The target was the putative tyrosine-protein phosphatase OCA1 from Meyerozyma guilliermondii.

Target sequence: MSRKVVQPPSLRIIPPLNFCPVEKQLYRSGQPSIINQSFLQDLNLKTIIWLASEEPQEEFLDYCSMNSINIEFVGMINDDYSYQNVNPWDSLNETTIKKALELICDRNNYPMLVCCGMGRHRTGTVIGCLRRLQGWNLASVSEEYRRFTGARGGRILVELLIEGFDISTVEIGSGKGSSMARKKR

Starting minibinder sequence: GDEEFAKELLEKARELAKIYKTTGISKKEVFKRAEKVFIKLFKKYGPGIDTDDEDVTDVSFKKDDFLRDTMEVFYALFNLWLKRLLQ

The predicted pose of the binder on its target:
Amino acid sequence: MSRKVVQPPSLRIIPPLNFCPVEKQLYRSGQPSIINQSFLQDLNLKTIIWLASEEPQEEFLDYCSMNSINIEFVGMINDDYSYQNVNPWDSLNETTIKKALELICDRNNYPMLVCCGMGRHRTGTVIGCLRRLQGWNLASVSEEYRRFTGARGGRILVELLIEGFDISTVEIGSGKGSSMARKKR
Amino acid sequence: GDEEFAKELLEKARELAKIYKTTGISKKEVFKRAEKVFIKLFKKYGPGIDTDDEDVTDVSFKKDDFLRDTMEVFYALFNLWLKRLLQ
């Protein structure tokens, strides 16, 4: 390799695009890469829910492996992330959203990061459905979602998807009494 | 704008869902038609789509994260509607 690119210094703390806490030990962002390593180290992540259909950087996979971070490739229908581009309509479906929500509702997976390409649509859909599970009204769900979108089209489509998702099909292993819902009381 | 795009897209999607239910075309075929409708309407209302090469659906479409992400949400919605119409 004839490149002369210098890796970012370890003192540079660069969050992934659209990074934000969702609640205690639950985070959301766009697709992280190795340049975010110093930032992610402080989160002590156990699980990354990978909603994007693109593969992570090889260097990022190495980072996760060395730090025992489990990447759940939920954005794929099959076990093989790279072989499911044939049926693109199946990459963000009811099964994908349900699987992501079940992982989020299992406290054994925490601390956790939920991410997709830009941290807007796929991530926003999953978090929006989580908020519906937590009993948020739709106006509040939409307001949170819209904080992460650009001014572009498609916001209405995501809001309709969140509204239309059947949350009754989600099987919750951690039980009904999430600390978030009780804290509001 | 965004509202006109979504409204017309959803109207066309409902038409396609009826065709799927009444004619027996495959799910893969109805999604190919839905994709064409989406791209046509996205070109009409969406900013940043160029008429660069001959086919927006192949190379340039897959490289545009925003366009791809929006279309994936549409696919998820269309799937929900197809399931509800067949219940």

None of these binders was made or assayed; all structures and binding effects are predictions.

## Trial 1

Glu35→Gln + Met71→Ala + Glu72→Thr + Leu80→Met left predicted binding unchanged, so the starting design remained the current lead. In binder helix 4, Thr72 exchanged a salt bridge to target Arg122 for packing against that residue and Leu92, while Met80 extended to target Gly164. Ala71 and Gln35, the latter in helix 2, met target Trp89. The binder shifted and its Lys83 lost a salt bridge to target Glu94, so added packing may have offset lost charge pairing.

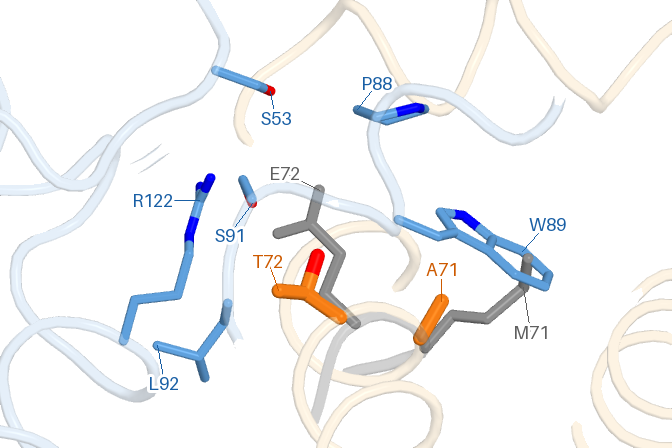
Glu72→Thr and Met71→Ala near target Trp89, Leu92 and Arg122, with old side chains gray, new ones orange and target residues blue. Only one of the repeated predictions is pictured each time, with dashes for its possible hydrogen bonds; only those that persist from model to model count as bonds in the text.

## Trial 2

Arg68→His + Ala76→Phe + Leu80→Val + Arg84→Asn, all in helix 4, reduced predicted binding. His68 gave up a salt bridge to target Glu54 for contacts with Trp89 and Arg122. The shorter Val80 lost target Leu161, and Asn84 lost a hydrogen bond to the target Gly164 backbone. Phe76 reached new target residues, including Ile97 and Phe165, but the binder moved, possibly to accommodate the ring.

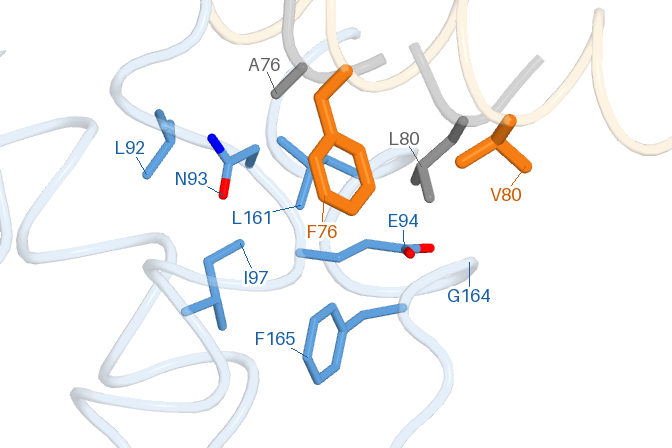
Ala76→Phe and Leu80→Val with target Glu94, Ile97, Leu161 and Phe165.

## Trial 3

Asp2→Glu + Lys62→Leu + Thr70→Ile ranked worse than the current lead. In helix 1, Glu2 added backbone hydrogen bonds and a salt bridge to target Arg155. Leu62 in helix 3 met target Trp89, and Ile70 in helix 4 settled against target His121 and Gly154. Elsewhere, binder Val73 and Ala76 lost target His121 and Leu92, respectively. Given the gains, the contacts did not clearly explain the decline.

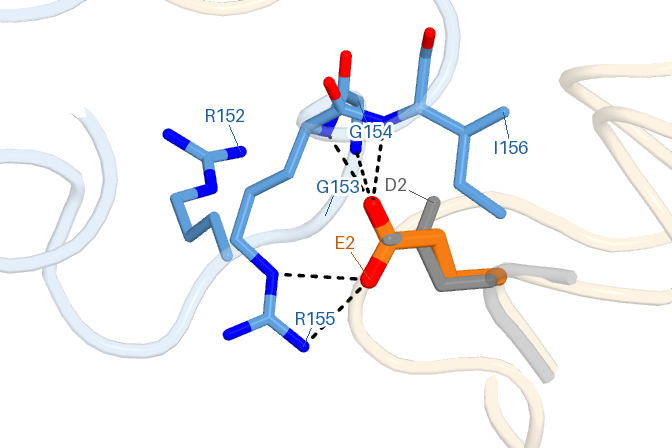
Asp2→Glu beside target Gly153, Gly154, Arg155 and Ile156.

## Trial 4

With Lys62→Leu alone, predicted affinity was essentially unchanged, and the substitution was not kept. Neither side chain made a lasting contact with the target, which suggested that this substitution by itself had not caused the decline in trial 3.

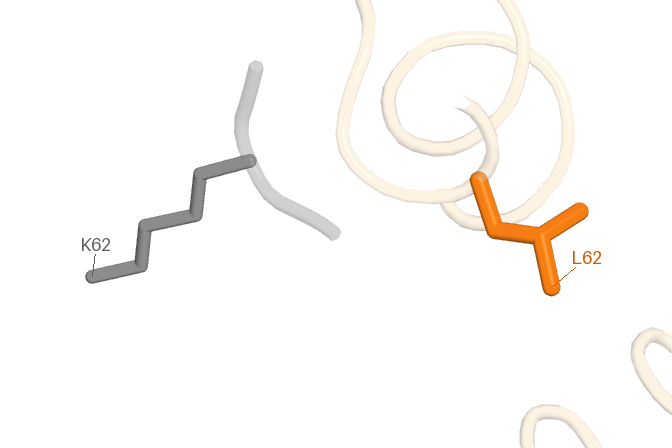
Lys62→Leu, with the old binder overlaid on the new pose and no target residue near enough to draw.

## Trial 5

Asp2→Glu + Glu72→Thr + Val73→Ile ranked level with the current lead and was set aside. Glu2 again paired with target Arg155. Thr72 gave up the salt bridge to target Arg122 but contacted Leu92 and hydrogen-bonded to the Trp89 backbone. In helix 4, Ile73 kept valine's hydrophobic partners, target Leu157, Val158 and Leu161, while losing His121. These exchanges appeared to cancel.

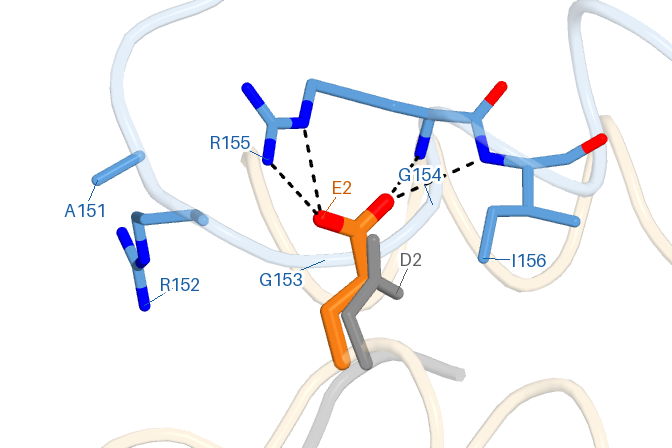
Asp2→Glu alongside the target segment from Ala151 to Ile156.

## Trial 6

Asp2→Glu + Val56→Asp + Phe66→Arg + Thr70→Ile was computed to be slightly unfavorable. Phe66 in helix 4 had rested against target Arg152 and Gly153; Arg66 kept only Arg152 and brought a positive charge close to it. Repulsion may have outweighed the Glu2 salt bridge to target Arg155 and the packing of Ile70 against target His121. Binder loop position 56 stayed off the interface.

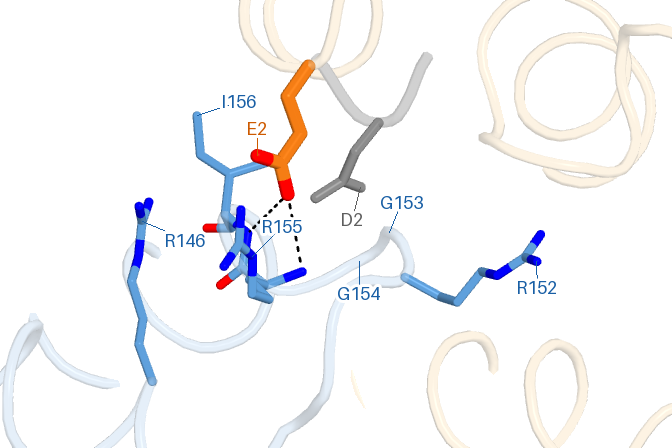
Asp2→Glu near target Arg152, Arg155 and Ile156.

## Trial 7

Glu35→Gln + Thr70→Ile + Val73→Ile + Leu80→Met improved predicted binding, and this variant became the current lead. Ile70 lay against target His121 and Gly154, which threonine had only grazed. Ile73 retained all of valine's partners and added target Leu92, while Met80 kept target Glu94 and Leu161 and added Gly164. Gln35 made no stable contact. Fuller nonpolar packing along helix 4 was a plausible cause, but each substitution had already appeared in a set that brought no gain, and none could be credited alone.

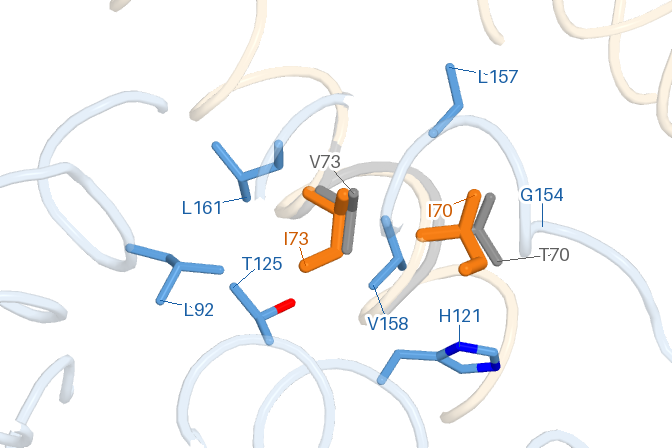
Val73→Ile and Thr70→Ile among target Leu92, His121, Gly154, Leu157, Val158 and Leu161.

## Trial 8

Phe74→Ser increased predicted affinity and was carried forward. The phenylalanine in helix 4 had only brushed target Leu157, whereas the much smaller serine sat against it. The binder repositioned: its Lys27 and Phe31 reached target Tyr81, and its Asp2 moved from target Gly153 and Gly154 to Leu157. The benefit belonged to this single substitution, perhaps because removing the ring let the helices seat more favorably.

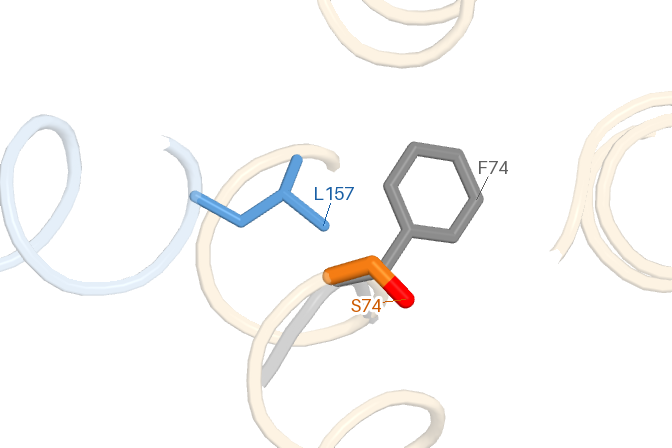
Phe74→Ser next to target Leu157.

## Trial 9

With Asp2→Glu + Lys62→Leu + Met71→Ala + Arg84→Lys, predicted affinity decreased. Glu2 merely reproduced the contacts of aspartate, and Leu62 gained target Pro88 and Trp89. Ala71, however, largely withdrew from Trp89, and Lys84 lacked arginine's salt bridge to target Glu94. The bridge between binder Arg68 and target Glu54 also disappeared. Together these losses may have outweighed the leucine's packing.

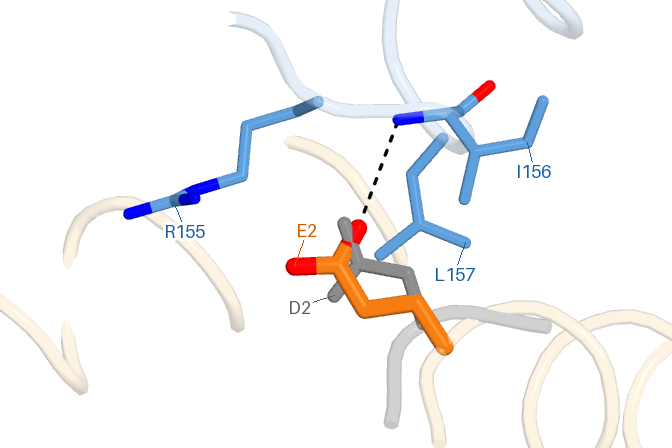
Asp2→Glu with target Arg155, Ile156 and Leu157.

## Trial 10

Asp2→Glu + Glu72→Thr + Arg84→Lys left predicted binding unchanged, and the current lead stood. Glu72 had formed a hydrogen bond to target Ser91 and a salt bridge to Arg122; threonine surrendered these, kept Trp89 and gained Leu92. Lys84 held only the target Gly164 backbone, and Glu2 changed little. Nonpolar contact at position 72 seemed able to stand in for the polar interactions.

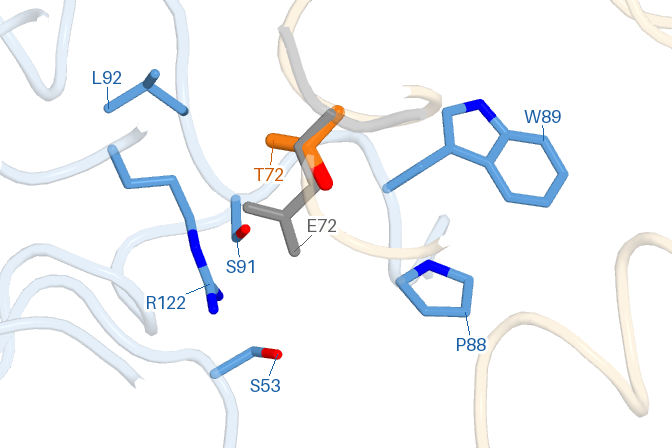
Glu72→Thr among target Trp89, Ser91, Leu92 and Arg122.

## Trial 11

Met71→Ala on its own was computed to be neutral and was not retained. Alanine still contacted target Trp89 here, so the long methionine side chain appeared dispensable. Shortening it was therefore unlikely to explain trial 9 by itself.

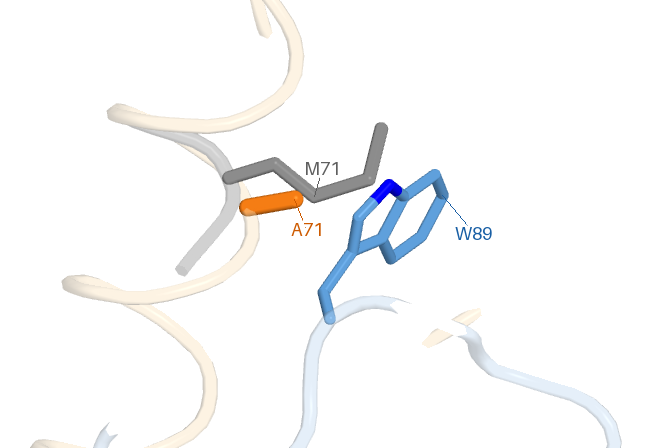
Met71→Ala beside target Trp89.

## Trial 12

Asp2→Glu + Lys62→Leu + Glu72→Thr + Arg84→Lys ranked about the same as the current lead, which was kept. Leu62 reached target Trp89, Thr72 lay against Trp89, Leu92 and Arg122, and Glu2 preserved the salt bridge to target Arg155. Against this, the salt bridges from binder positions 72 and 84 were lost, and Lys84 approached the like charge of target Lys184.

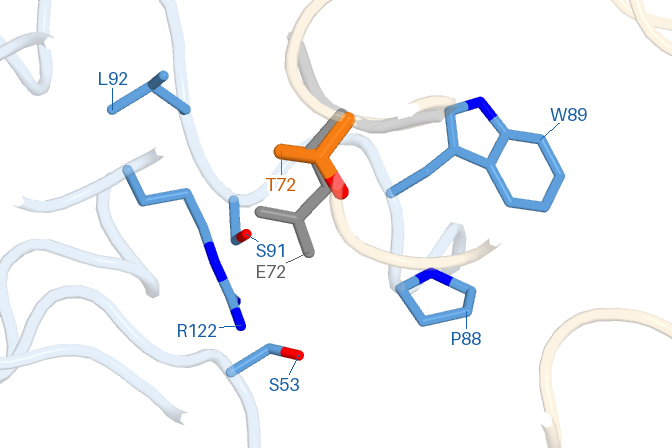
Glu72→Thr near target Pro88, Trp89, Leu92 and Arg122.

## Trial 13

After Asp2→Glu + Lys62→Leu + Glu72→Thr, predicted binding was again unchanged, and nothing was carried forward. Leu62 contacted target Trp89, and Thr72 replaced the polar contacts of glutamate with a hydrogen bond to the Trp89 backbone. Glu2 stayed paired with target Arg155 but no longer lay against Ile156 or Leu157. Compared with trial 12, retaining binder Arg84 brought no evident advantage.

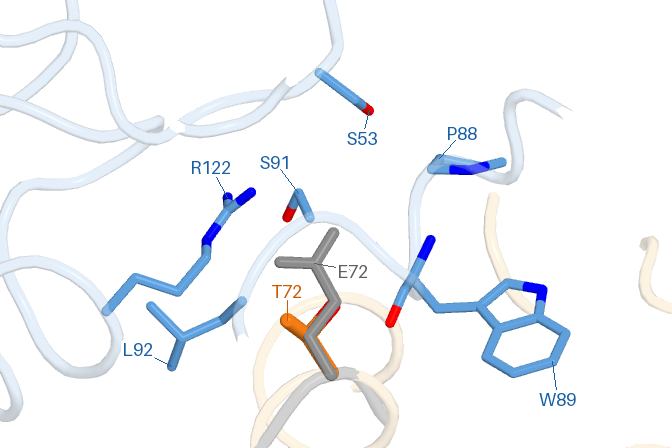
Glu72→Thr with target Trp89, Ser91, Leu92 and Arg122.

## Trial 14

Lys62→Leu + Glu72→Thr + Arg84→Lys slightly improved predicted binding and gave the new current lead. Leu62 offered target Trp89 a nonpolar partner where lysine had made no stable contact, and Thr72 nestled among target Trp89, Leu92 and Arg122. Lys84 kept the hydrogen bond to target Gly164. Binder Asp65 also left the like-charged target Glu54, although it lost Met118. This variant differed from that of trial 12 only in retaining Asp2, suggesting a small preference for the shorter acid.

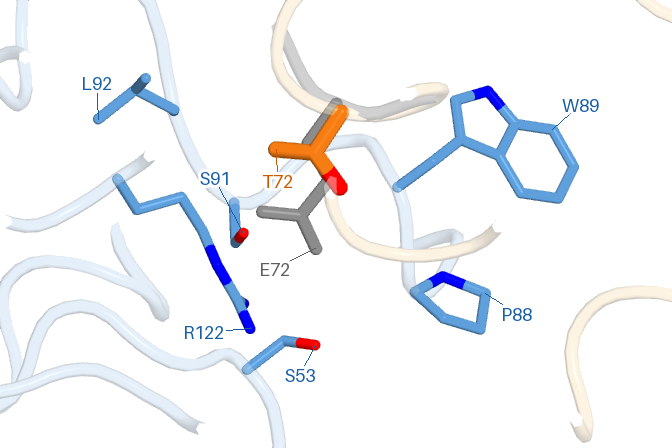
Glu72→Thr beside target Trp89, Leu92 and Arg122.

## Trial 15

Leu9→Val + Asp69→Gln + Ile73→His + Met80→His greatly reduced predicted binding. The variant could not be placed reliably on the target, so only the old contacts offered clues. Asp69 had paired with target Arg122, Ile73 had covered target Leu157, Val158 and Leu161, and Met80 had also contacted Leu161; Leu9 in helix 1 had been marginal. Removing the charge while setting polar histidines against a hydrophobic surface probably disrupted the helix 4 interface, though the individual effects were not separated.

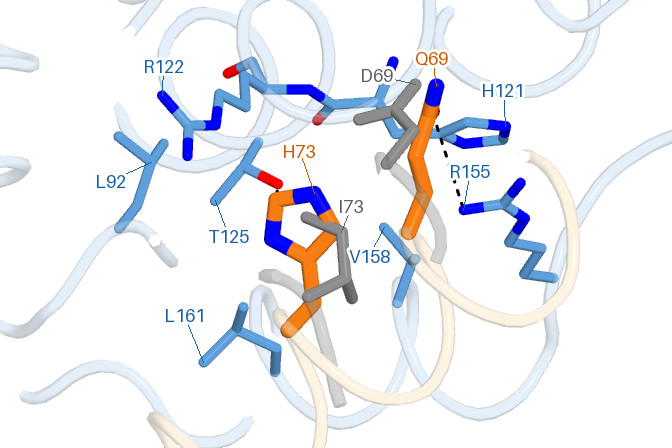
Ile73→His and Asp69→Gln with target His121, Arg122, Val158 and Leu161.

## Trial 16

Leu9→Met + Phe66→Arg + Lys83→Tyr was computed to be unfavorable. Arg66 put a positive charge near target Arg152 and Arg155, where the phenyl ring had lain against them. Near the end of helix 4, Tyr83 lost lysine's salt bridges to target Asp79 and Glu94 and its contact with Tyr81. Met9 remained peripheral. Poorer charge matching was the likely cause, consistent with trial 6.

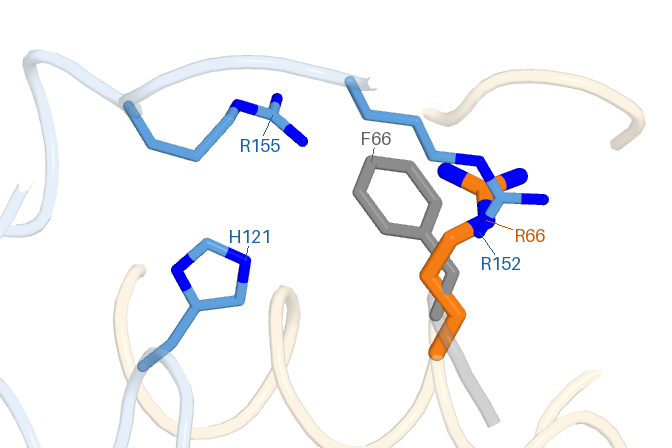
Phe66→Arg near target His121, Arg152 and Arg155.

## Trial 17

Gln35→Lys + Ile73→Met + Met80→Phe + Lys84→Asn ranked far worse than the current lead. Met73 gained target Leu92 but lost Leu157, Phe80 left target Gly164 and reached Asn93, Ile97 and Phe165, and Asn84 lost the backbone hydrogen bond. New hydrogen bonds from Lys35 to target Tyr83 and Asn87 did not compensate. As in trial 2, a phenylalanine near target Ile97 came together with Asn84, so either may have contributed. The contacts did not fully explain the size of the drop.

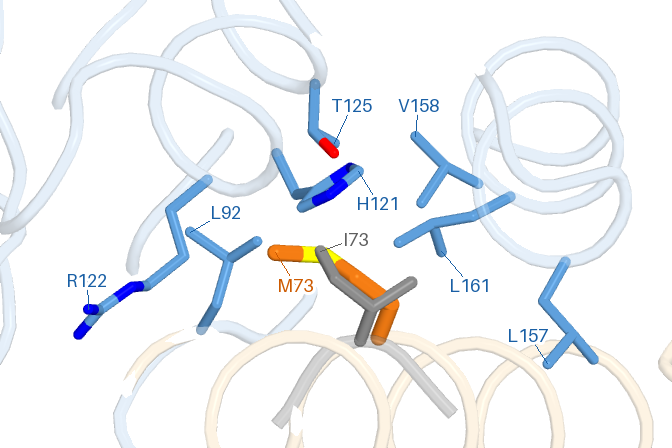
Ile73→Met among target Leu92, His121, Leu157, Val158 and Leu161.

## Trial 18

Phe66→Tyr left predicted affinity unchanged and was not adopted. The ring stayed against target Arg152, while a hydrogen bond replaced the packing against Arg155. Either uncharged aromatic side chain appeared to suit this site.

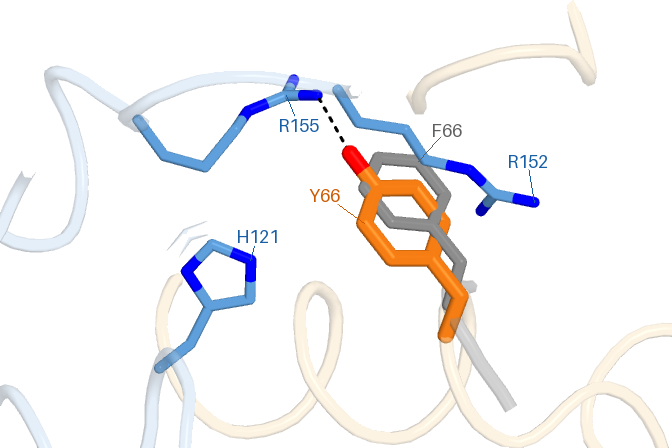
Phe66→Tyr with target His121, Arg152 and Arg155.

## Final design and target preferences

The best design was that of trial 14, which ranked far better than the start in predicted binding. It carried Glu35→Gln + Lys62→Leu + Thr70→Ile + Glu72→Thr + Val73→Ile + Phe74→Ser + Leu80→Met + Arg84→Lys.

Final sequence: GDEEFAKELLEKARELAKIYKTTGISKKEVFKRAQKVFIKLFKKYGPGIDTDDEDVTDVSFLKDDFLRDIMTISYALFNMWLKKLLQ

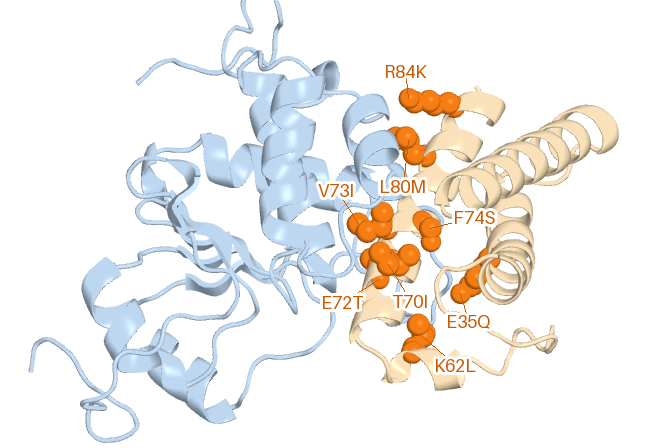
The final complex, with the target pale blue, the binder pale orange and side chains that differ from the start as orange spheres.

The predictions favored an interface built on binder helix 4, with nonpolar side chains facing target His121, Leu157, Val158, Leu160 and Leu161. Binder Ile70, Ile73 and Met80 were favored as a group, alongside the original Ala76 and Leu77. The only gain from a lone substitution came from placing a small serine at position 74. Binder Leu62 and Thr72 suited the surface around target Trp89, although their gain was slight and shared with Lys84, and position 71 accepted methionine or alanine.

Around this core, the favored designs matched the target's charges: binder Asp2 with target Arg155, Arg68 with target Glu54, Asp69 with target Arg122, and Lys83 with target Asp79 and Glu94. They also had phenylalanine or tyrosine at position 66 against target Arg152, and lysine or arginine at 84 to reach the target Gly164 backbone.

The predictions disfavored variants with arginine at binder position 66, histidine or methionine at 73, phenylalanine at 76, or histidine, phenylalanine or valine at 80, as well as those that removed the charge at 68, 69, 83 or 84. These were tested only in combination, but together they argued against placing positive charge beside the target's arginines, putting polar or bulky rings in the hydrophobic core, or giving up the charged side chains at those flanking positions.